Client: My starting design is a 116-residue nanobody: QVQLVESGGGLVQPGGRLRLSCAASGFTTSDLYYQWYRQSPGTERELVAAIYTGIGLPDYGDSVKGRFTISRDNAKTTVYLEMNSLKPEDTATYYCSALFLRRYYWGRGTQVTVSS

Its target is a DUF2218 domain-containing protein from Roseobacteraceae: MQLHSTFSTQRGGRYLSALCHHFGRKVEAWCDADTGWVTFPFGRCDLKQDVSGLRLVISATSQADLDRVVQVVTSHLERFAFLEHPELEWNHPAETSPSAMSEPTPHH

The two are predicted to dock like this:
Amino acid sequence: MQLHSTFSTQRGGRYLSALCHHFGRKVEAWCDADTGWVTFPFGRCDLKQDVSGLRLVISATSQADLDRVVQVVTSHLERFAFLEHPELEWNHPAETSPSAMSEPTPHH
Amino acid sequence: QVQLVESGGGLVQPGGRLRLSCAASGFTTSDLYYQWYRQSPGTERELVAAIYTGIGLPDYGDSVKGRFTISRDNAKTTVYLEMNSLKPEDTATYYCSALFLRRYYWGRGTQVTVSS
Repeated sequence: MQLHSTFSTQRGGRYLSALCHHFGRKVEAWCDADTGWVTFPFGRCDLKQDVSGLRLVISATSQADLDRVVQVVTSHLERFAFLEHPELEWNHPAETSPSAMSEPTPHH
Repeated sequence: QVQLVESGGGLVQPGGRLRLSCAASGFTTSDLYYQWYRQSPGTERELVAAIYTGIGLPDYGDSVKGRFTISRDNAKTTVYLEMNSLKPEDTATYYCSALFLRRYYWGRGTQVTVSS
């Protein structure tokens, strides 16, 4: 079972490193400049960053464990990115297909 | 009913120590993200410490790092804040909060006063 989220930021590399190193104090974690992962007893979080932001994919074998990964990752990212006020939306992979609402806007 | 109850506050001298407790009840899981916040009159709340009890992973605000320790009991239903080397600046109401189902729940707080 998987969920994914995207956080638009110019500081994706900073948050990637902070999350992986912080969790790595207690669980298996690894990262380089652009990618990383964290393995919890109840699930996993994979991270990628680029110029547009930070992409997160979480996975677990049950809904209860998936909810635990959502909680721990969201709470820590909200703390590390406090000044940017992140509001993460977690979507199933089948629900991430492009839609009319995600069509490009003239954003400067 | 979800409830958080803080205890262990009081009056201590500078350099003293206290242990605060936050007892959680009514939650459907014991794996929660707990935070201790503090607030003095006329100021904004300040994050003191946090712990995710699912893996026992603590974090601290810069002003208390090295002096305070956050921990959990084995059942993960009580979170502790051990406060050492207390200073007058630590005087505040201390609040326990927990994140559950994307909502923060709060206790009523416990007063800590550090004064001669």

How does the nanobody sit?

Consultant: All structures and binding effects here are computed, not measured. Numbering runs sequentially along each chain, without an antibody scheme.

The binder's CDR2 loop supplies much of the hydrophobic contact: Y52 lies against target F42 and V72, I55 against target V27, F40 and P41, and L57 along the target helix bearing H22 and F23. Binder D31 and D59 form salt bridges with target R68 and R79, respectively, on another helix. That helix also meets the binder's Y33 in CDR1, L47 in the framework and L99 in CDR3. Each mutant is compared with the reference, the best design so far.

Client: Binder D31 pairs with target R68, Y33 rests on target S75 and H76, and L57 covers target H22, F23, R25 and K26. Does D31E/Y33I/L57N improve binding?

Consultant: No, a large regression is predicted, with no reliable pose. Losing aromatic and hydrophobic packing could explain it, but the swaps' effects can't be separated.

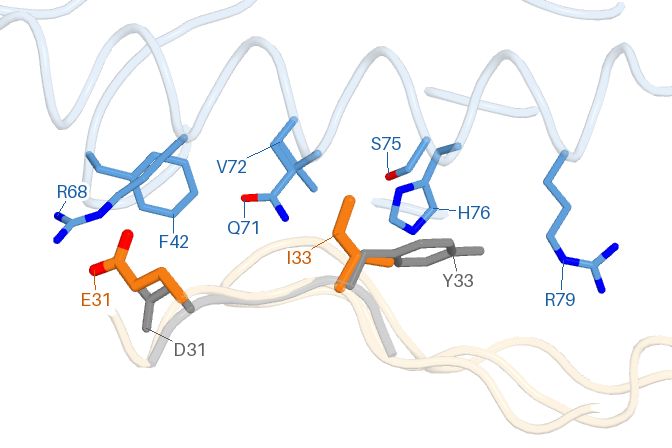
Binder Y33I and D31E, overlaid on the earlier pose near target R68, S75 and H76, with old side chains gray, new ones orange and target residues blue. The close-ups each come from a single predicted structure, whose polar contacts are dashed; the text counts only contacts that most of the models share.

Client: In CDR2, Y52 contacts target F42 and V72, G56 grazes target K26, and P58 makes a backbone hydrogen bond to target R25. Should I expect Y52I/G56D/P58R to boost binding?

Consultant: No, expect a decline. The mutant's placement is uncertain, though removing both a ring and a rigid proline may unsettle the loop.

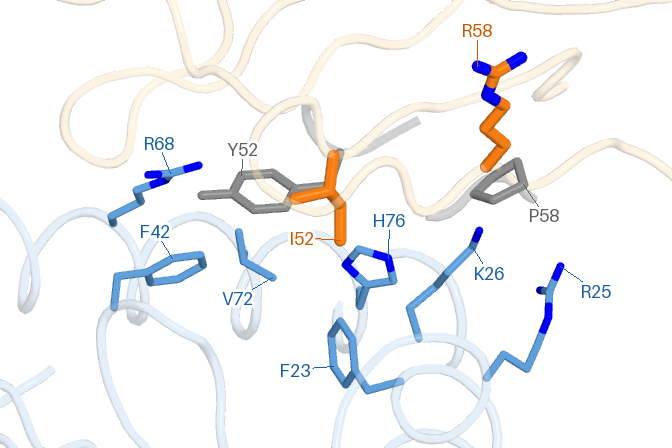
Binder Y52I and P58R with target R25, K26, F42 and V72.

Client: F100 in CDR3 only brushes target Q71. What does F100N do to binding?

Consultant: It weakens predicted binding and leaves no dependable pose. So slight a contact doesn't explain the loss; perhaps a large ring helps shape CDR3.

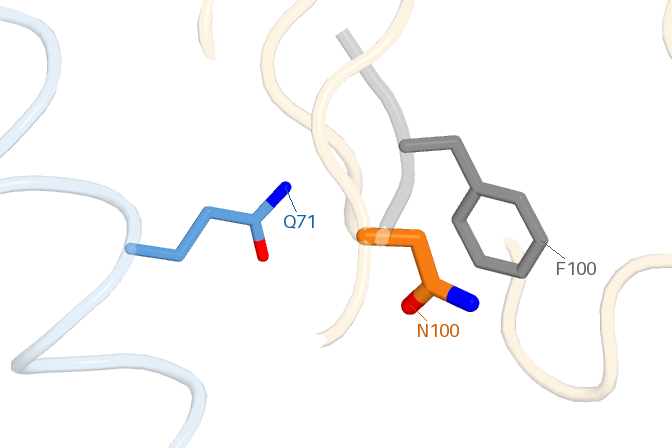
Binder F100N beside target Q71.

Client: Is Y52V alone worth synthesizing for tighter binding? It replaces the ring lying on target F42 and V72.

Consultant: No, it is predicted to bind far worse. No convincing pose emerges, but valine is probably too short to fill the tyrosine's space against that hydrophobic patch.

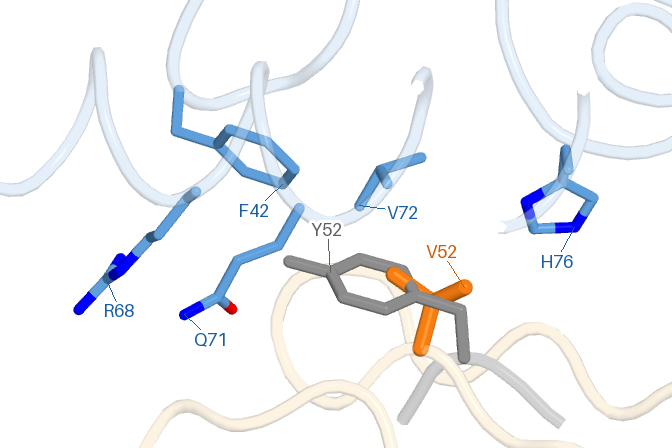
Binder Y52V with target F42, V72 and H76.

Client: Binder Y33 meets target S75 and H76, I55 meets target V27, F40 and P41, and D59 touches target H22 while pairing with target R79. Is Y33H/I55E/D59N enhancing, neutral or detrimental?

Consultant: Detrimental in the prediction, with the new contacts unresolved. Putting a charge on a nonpolar patch and removing a salt bridge are both plausible costs.

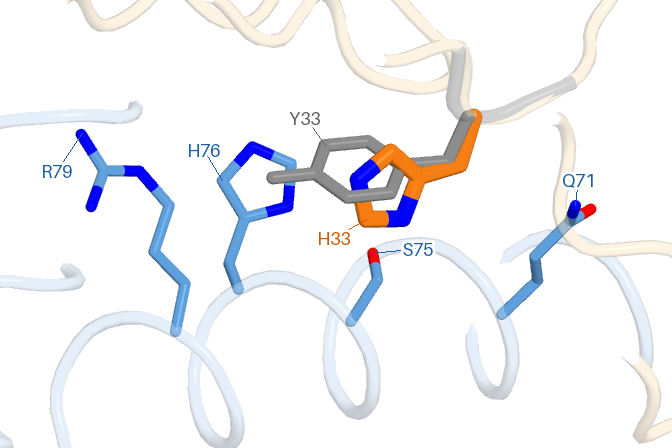
Binder Y33H, overlaid on the earlier pose near target S75, H76 and R79.

Client: Back to binder L57, which lies across target H22, F23, R25 and K26. Is L57D an improvement?

Consultant: No, a computed regression, without a trustworthy pose. An acid might seem suited to arginine and lysine, but leucine probably uses their hydrocarbon stems and the neighboring rings, which aspartate would cover poorly.

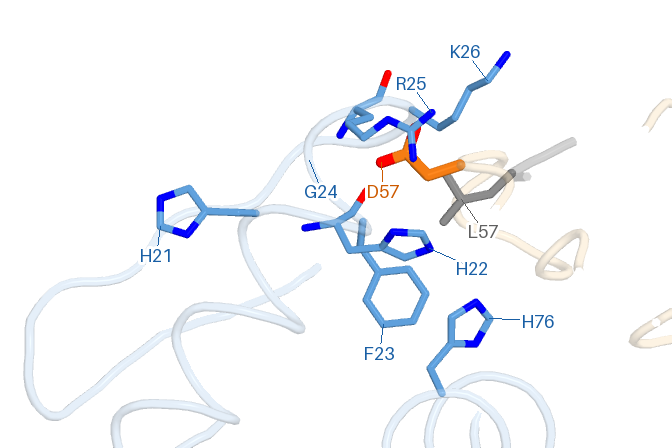
Binder L57D, overlaid on the earlier pose near target H22, F23, R25 and K26.

Client: Binder G56 hardly reaches target K26. Should I expect a boost from G56F?

Consultant: No, expect a steep decline. The binding geometry is unclear, but a bulky hydrophobic ring may disturb the loop between binder I55 and L57, which both lie against the target.

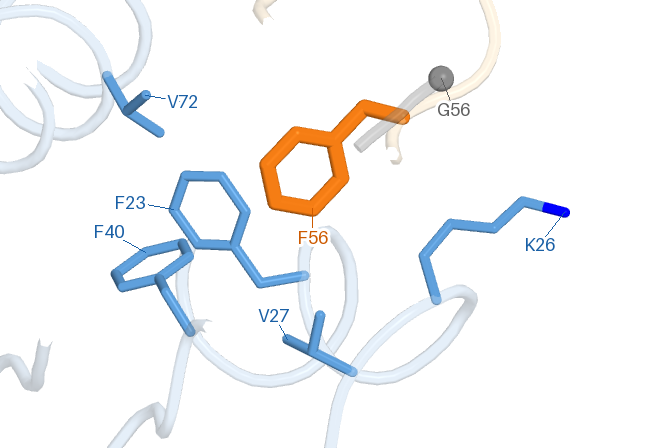
Binder G56F with target F23, K26, V27 and F40.

Client: What does G56D do by itself, at that same glancing contact with target K26?

Consultant: It strengthens predicted binding and becomes the reference. Binder D56 makes a backbone hydrogen bond to target K26. A small acidic side chain may settle the loop and suit the positive charge nearby. The earlier triple mutant included this swap, so a poor combination can conceal a useful change.

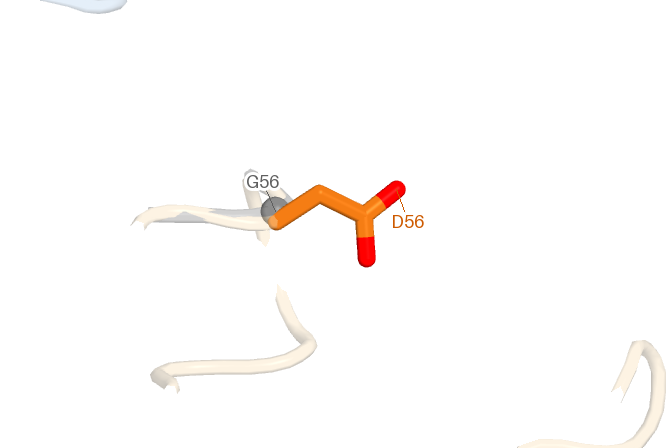
Binder G56D, with no target residue near enough to draw.

Client: R103 in CDR3 has no lasting target contact. Is R103K worth making for tighter binding?

Consultant: Probably not; predicted binding is about the same, so R103 stays. Lysine finds no steady partner either and keeps the charge, which likely explains the indifference.

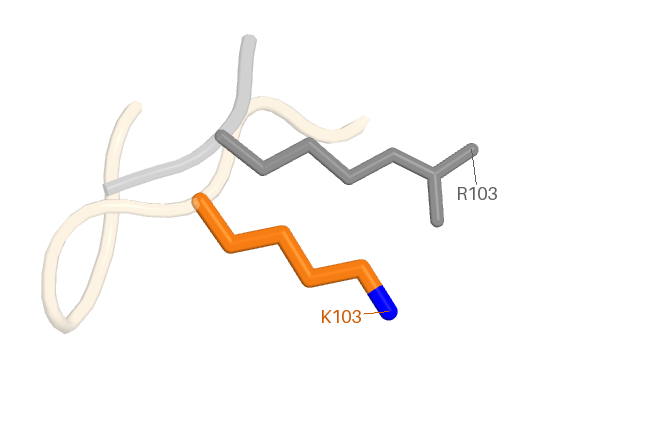
Binder R103K, with no target residue within drawing range.

Client: In this reference, binder D31 only skims target R68 and Q71. How would you classify D31E?

Consultant: Detrimental to predicted affinity. Binder E31 does form a salt bridge with target R68, so the contacts don't explain the loss. Holding a longer, more flexible side chain in place may cost more than the pairing returns.

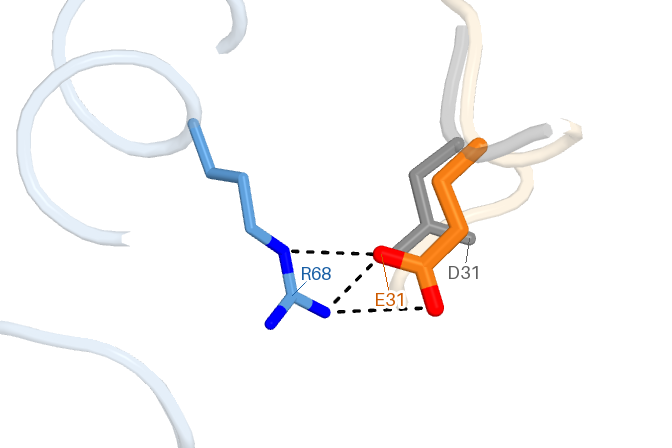
Binder D31E beside target R68.

Client: Binder S30 and F100 have no steady contacts in this reference, while L99 rests on target S75 and makes a backbone hydrogen bond to target Q71. Does S30T/L99S/F100W improve binding?

Consultant: Yes, an improvement is predicted, and all three swaps join G56D in the reference. Binder T30 still has no steady partner, S99 keeps the backbone bond, and W100 lies against target D67 and Q71. Binder L101 also gains packing with target V70 and a backbone hydrogen bond to target Q71, while binder R102 gains a salt bridge with target E78. A smaller residue beside a larger ring may let CDR3 settle along the helix, though no single swap can take the credit.

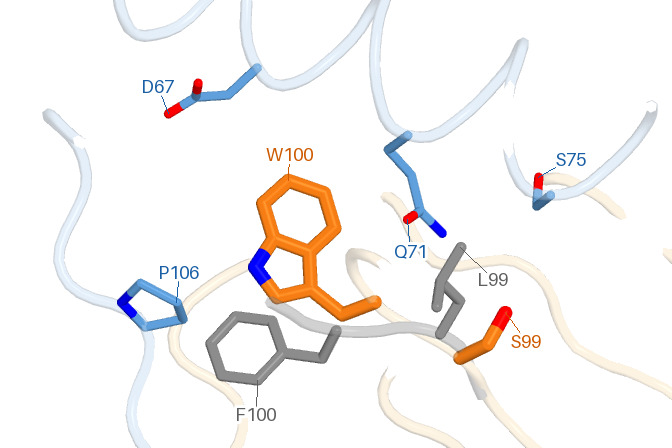
Binder L99S and F100W with target D67, Q71 and S75.

Client: Y34 in CDR1 makes no persistent contact with the target. Should I expect Y34W to boost binding?

Consultant: Yes, a boost is predicted, and this mutant becomes the reference. Binder W34 has no steady contact either, but binder D31 gains a backbone hydrogen bond to target Q71. The effect is probably indirect, with the larger ring adjusting how CDR1 sits.

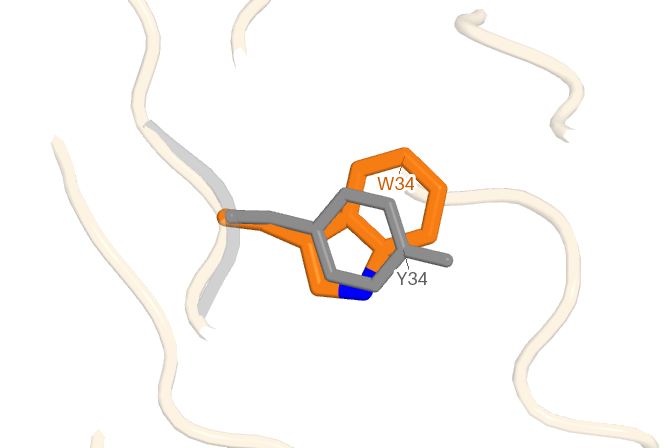
Binder Y34W, with no target residue close enough to show.

Client: Binder G54 grazes target F42 and R68, S99 has its backbone bond to target Q71, and W100 covers target D67 and Q71. What does G54A/S99L/W100V do?

Consultant: It greatly weakens predicted binding, and no clear pose remains. It may undo the CDR3 fit, crowd CDR2, or both.

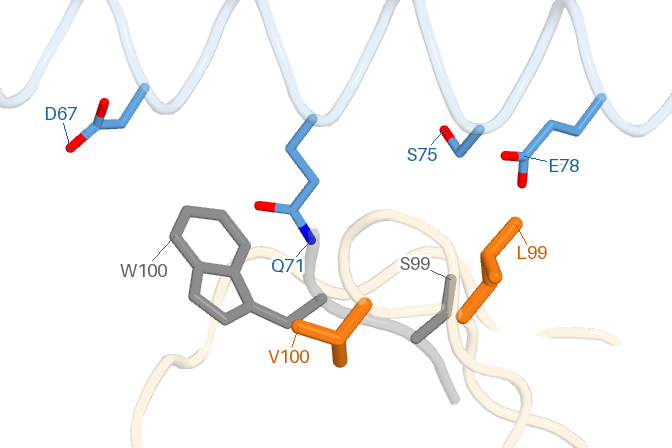
Binder S99L and W100V with target D67, Q71, S75 and E78.

Client: Is G54D alone worth synthesizing, given how lightly that glycine touches target F42 and R68?

Consultant: No, it is expected to bind far worse. Its placement is unreliable, so the cause is uncertain. Despite the nearby arginine, there may be no room for a side chain, or the loop may need glycine's unusual backbone angles.

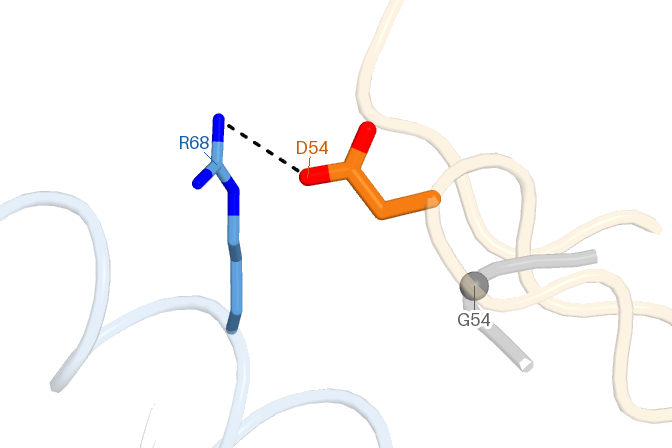
Binder G54D beside target R68.

Client: Binder Y52 now sits against target F42, V72 and H76. Is Y52T enhancing, neutral or detrimental?

Consultant: Strongly detrimental, as modelled. Binder T52 still touches target V72 and H76, and even hydrogen-bonds to the histidine, but it loses target F42. Binder D31 also loses its backbone bond to target Q71, and binder Y33 its packing on target R79. As with valine, a short side chain apparently can't replace the ring, which may also help seat CDR1.

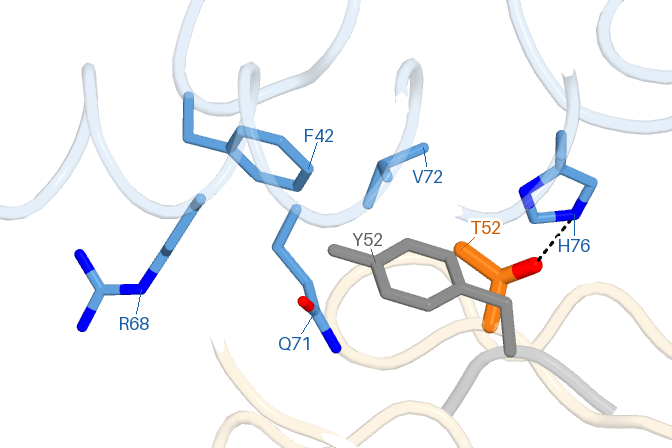
Binder Y52T with target F42, Q71, V72 and H76.

Client: Binder L32 brushes target Q71, L57 spans target H22, F23, R25 and K26, and P58 has its backbone bond to target R25. Is L32P/L57M/P58I an improvement?

Consultant: No, a large regression is predicted, with no settled pose. Adding a proline to CDR1 and removing one from CDR2 could distort both loops, though the methionine may contribute too.

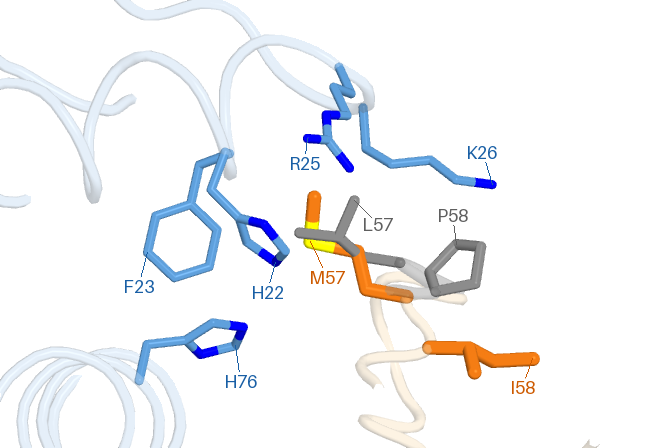
Binder L57M and P58I with target H22, F23, R25 and K26.

Client: Binder D31 now packs and pairs with target R68 and has a backbone bond to target Q71. Binder G54 still skims target F42 and R68, and L57 still covers the helix around target F23. Should I expect D31E/G54K/L57I to boost binding?

Consultant: No, expect a sharp decline. The new contacts can't be assigned. D31E was already unfavorable alone, lysine may bring bulk and positive charge too near target R68, and isoleucine branches differently from leucine. Any of these could matter.

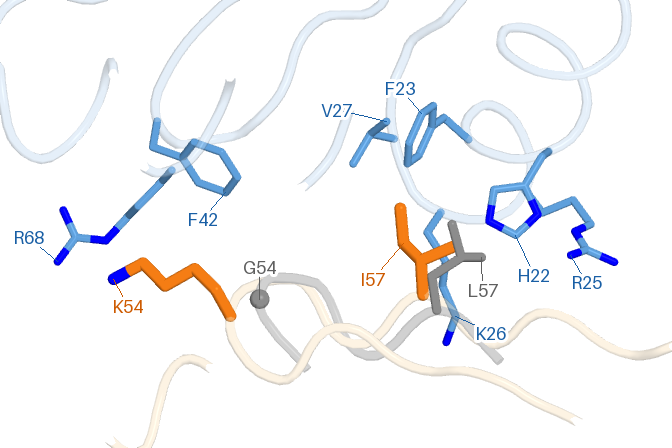
Binder L57I and G54K with target H22, F23, K26, F42 and R68.

Client: Which design is best overall?

Consultant: S30T/Y34W/G56D/L99S/F100W, which has a confidently modelled interface and is predicted to bind far better than the start. Its sequence is: QVQLVESGGGLVQPGGRLRLSCAASGFTTTDLYWQWYRQSPGTERELVAAIYTGIDLPDYGDSVKGRFTISRDNAKTTVYLEMNSLKPEDTATYYCSASWLRRYYWGRGTQVTVSS

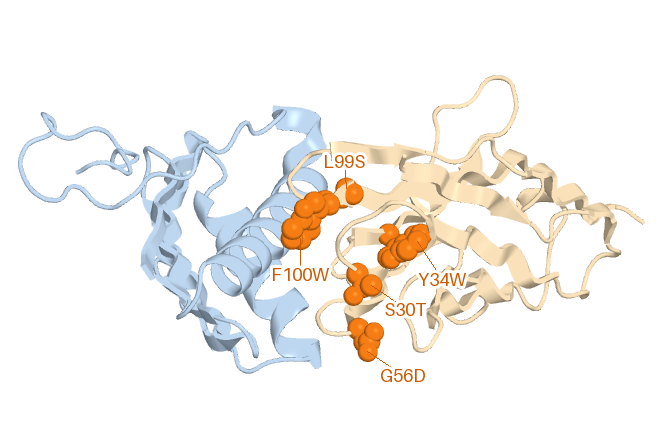
The whole final complex, with the target pale blue, the binder pale orange and side chains that differ from the start as orange spheres.

Client: So what does this target want from a binder?

Consultant: The predictions favor a hydrophobic CDR2 face: aromatic Y52 on target F42, V72 and H76, and leucine at 57 on the helix around target F23. Nonpolar I55 and aromatic Y33 add packing, though neither was changed alone. Around these, the predictions favor aspartates, with binder D31 and D59 pairing with target R68 and R79, and D56 making a backbone bond to target K26.

In CDR3, they favor small S99 together with large W100, an arrangement in which binder L101 meets target V70 and Q71, and binder R102 and Y104 engage target E78. Binder W34 seems to help indirectly.

They disfavor shrinking binder Y52, replacing G54, putting a bulky ring at 56, charging 57, lengthening D31 or trading the ring at 100 for a small polar group. An added salt bridge or hydrogen bond is not enough by itself, since both appear in mutants predicted to bind worse.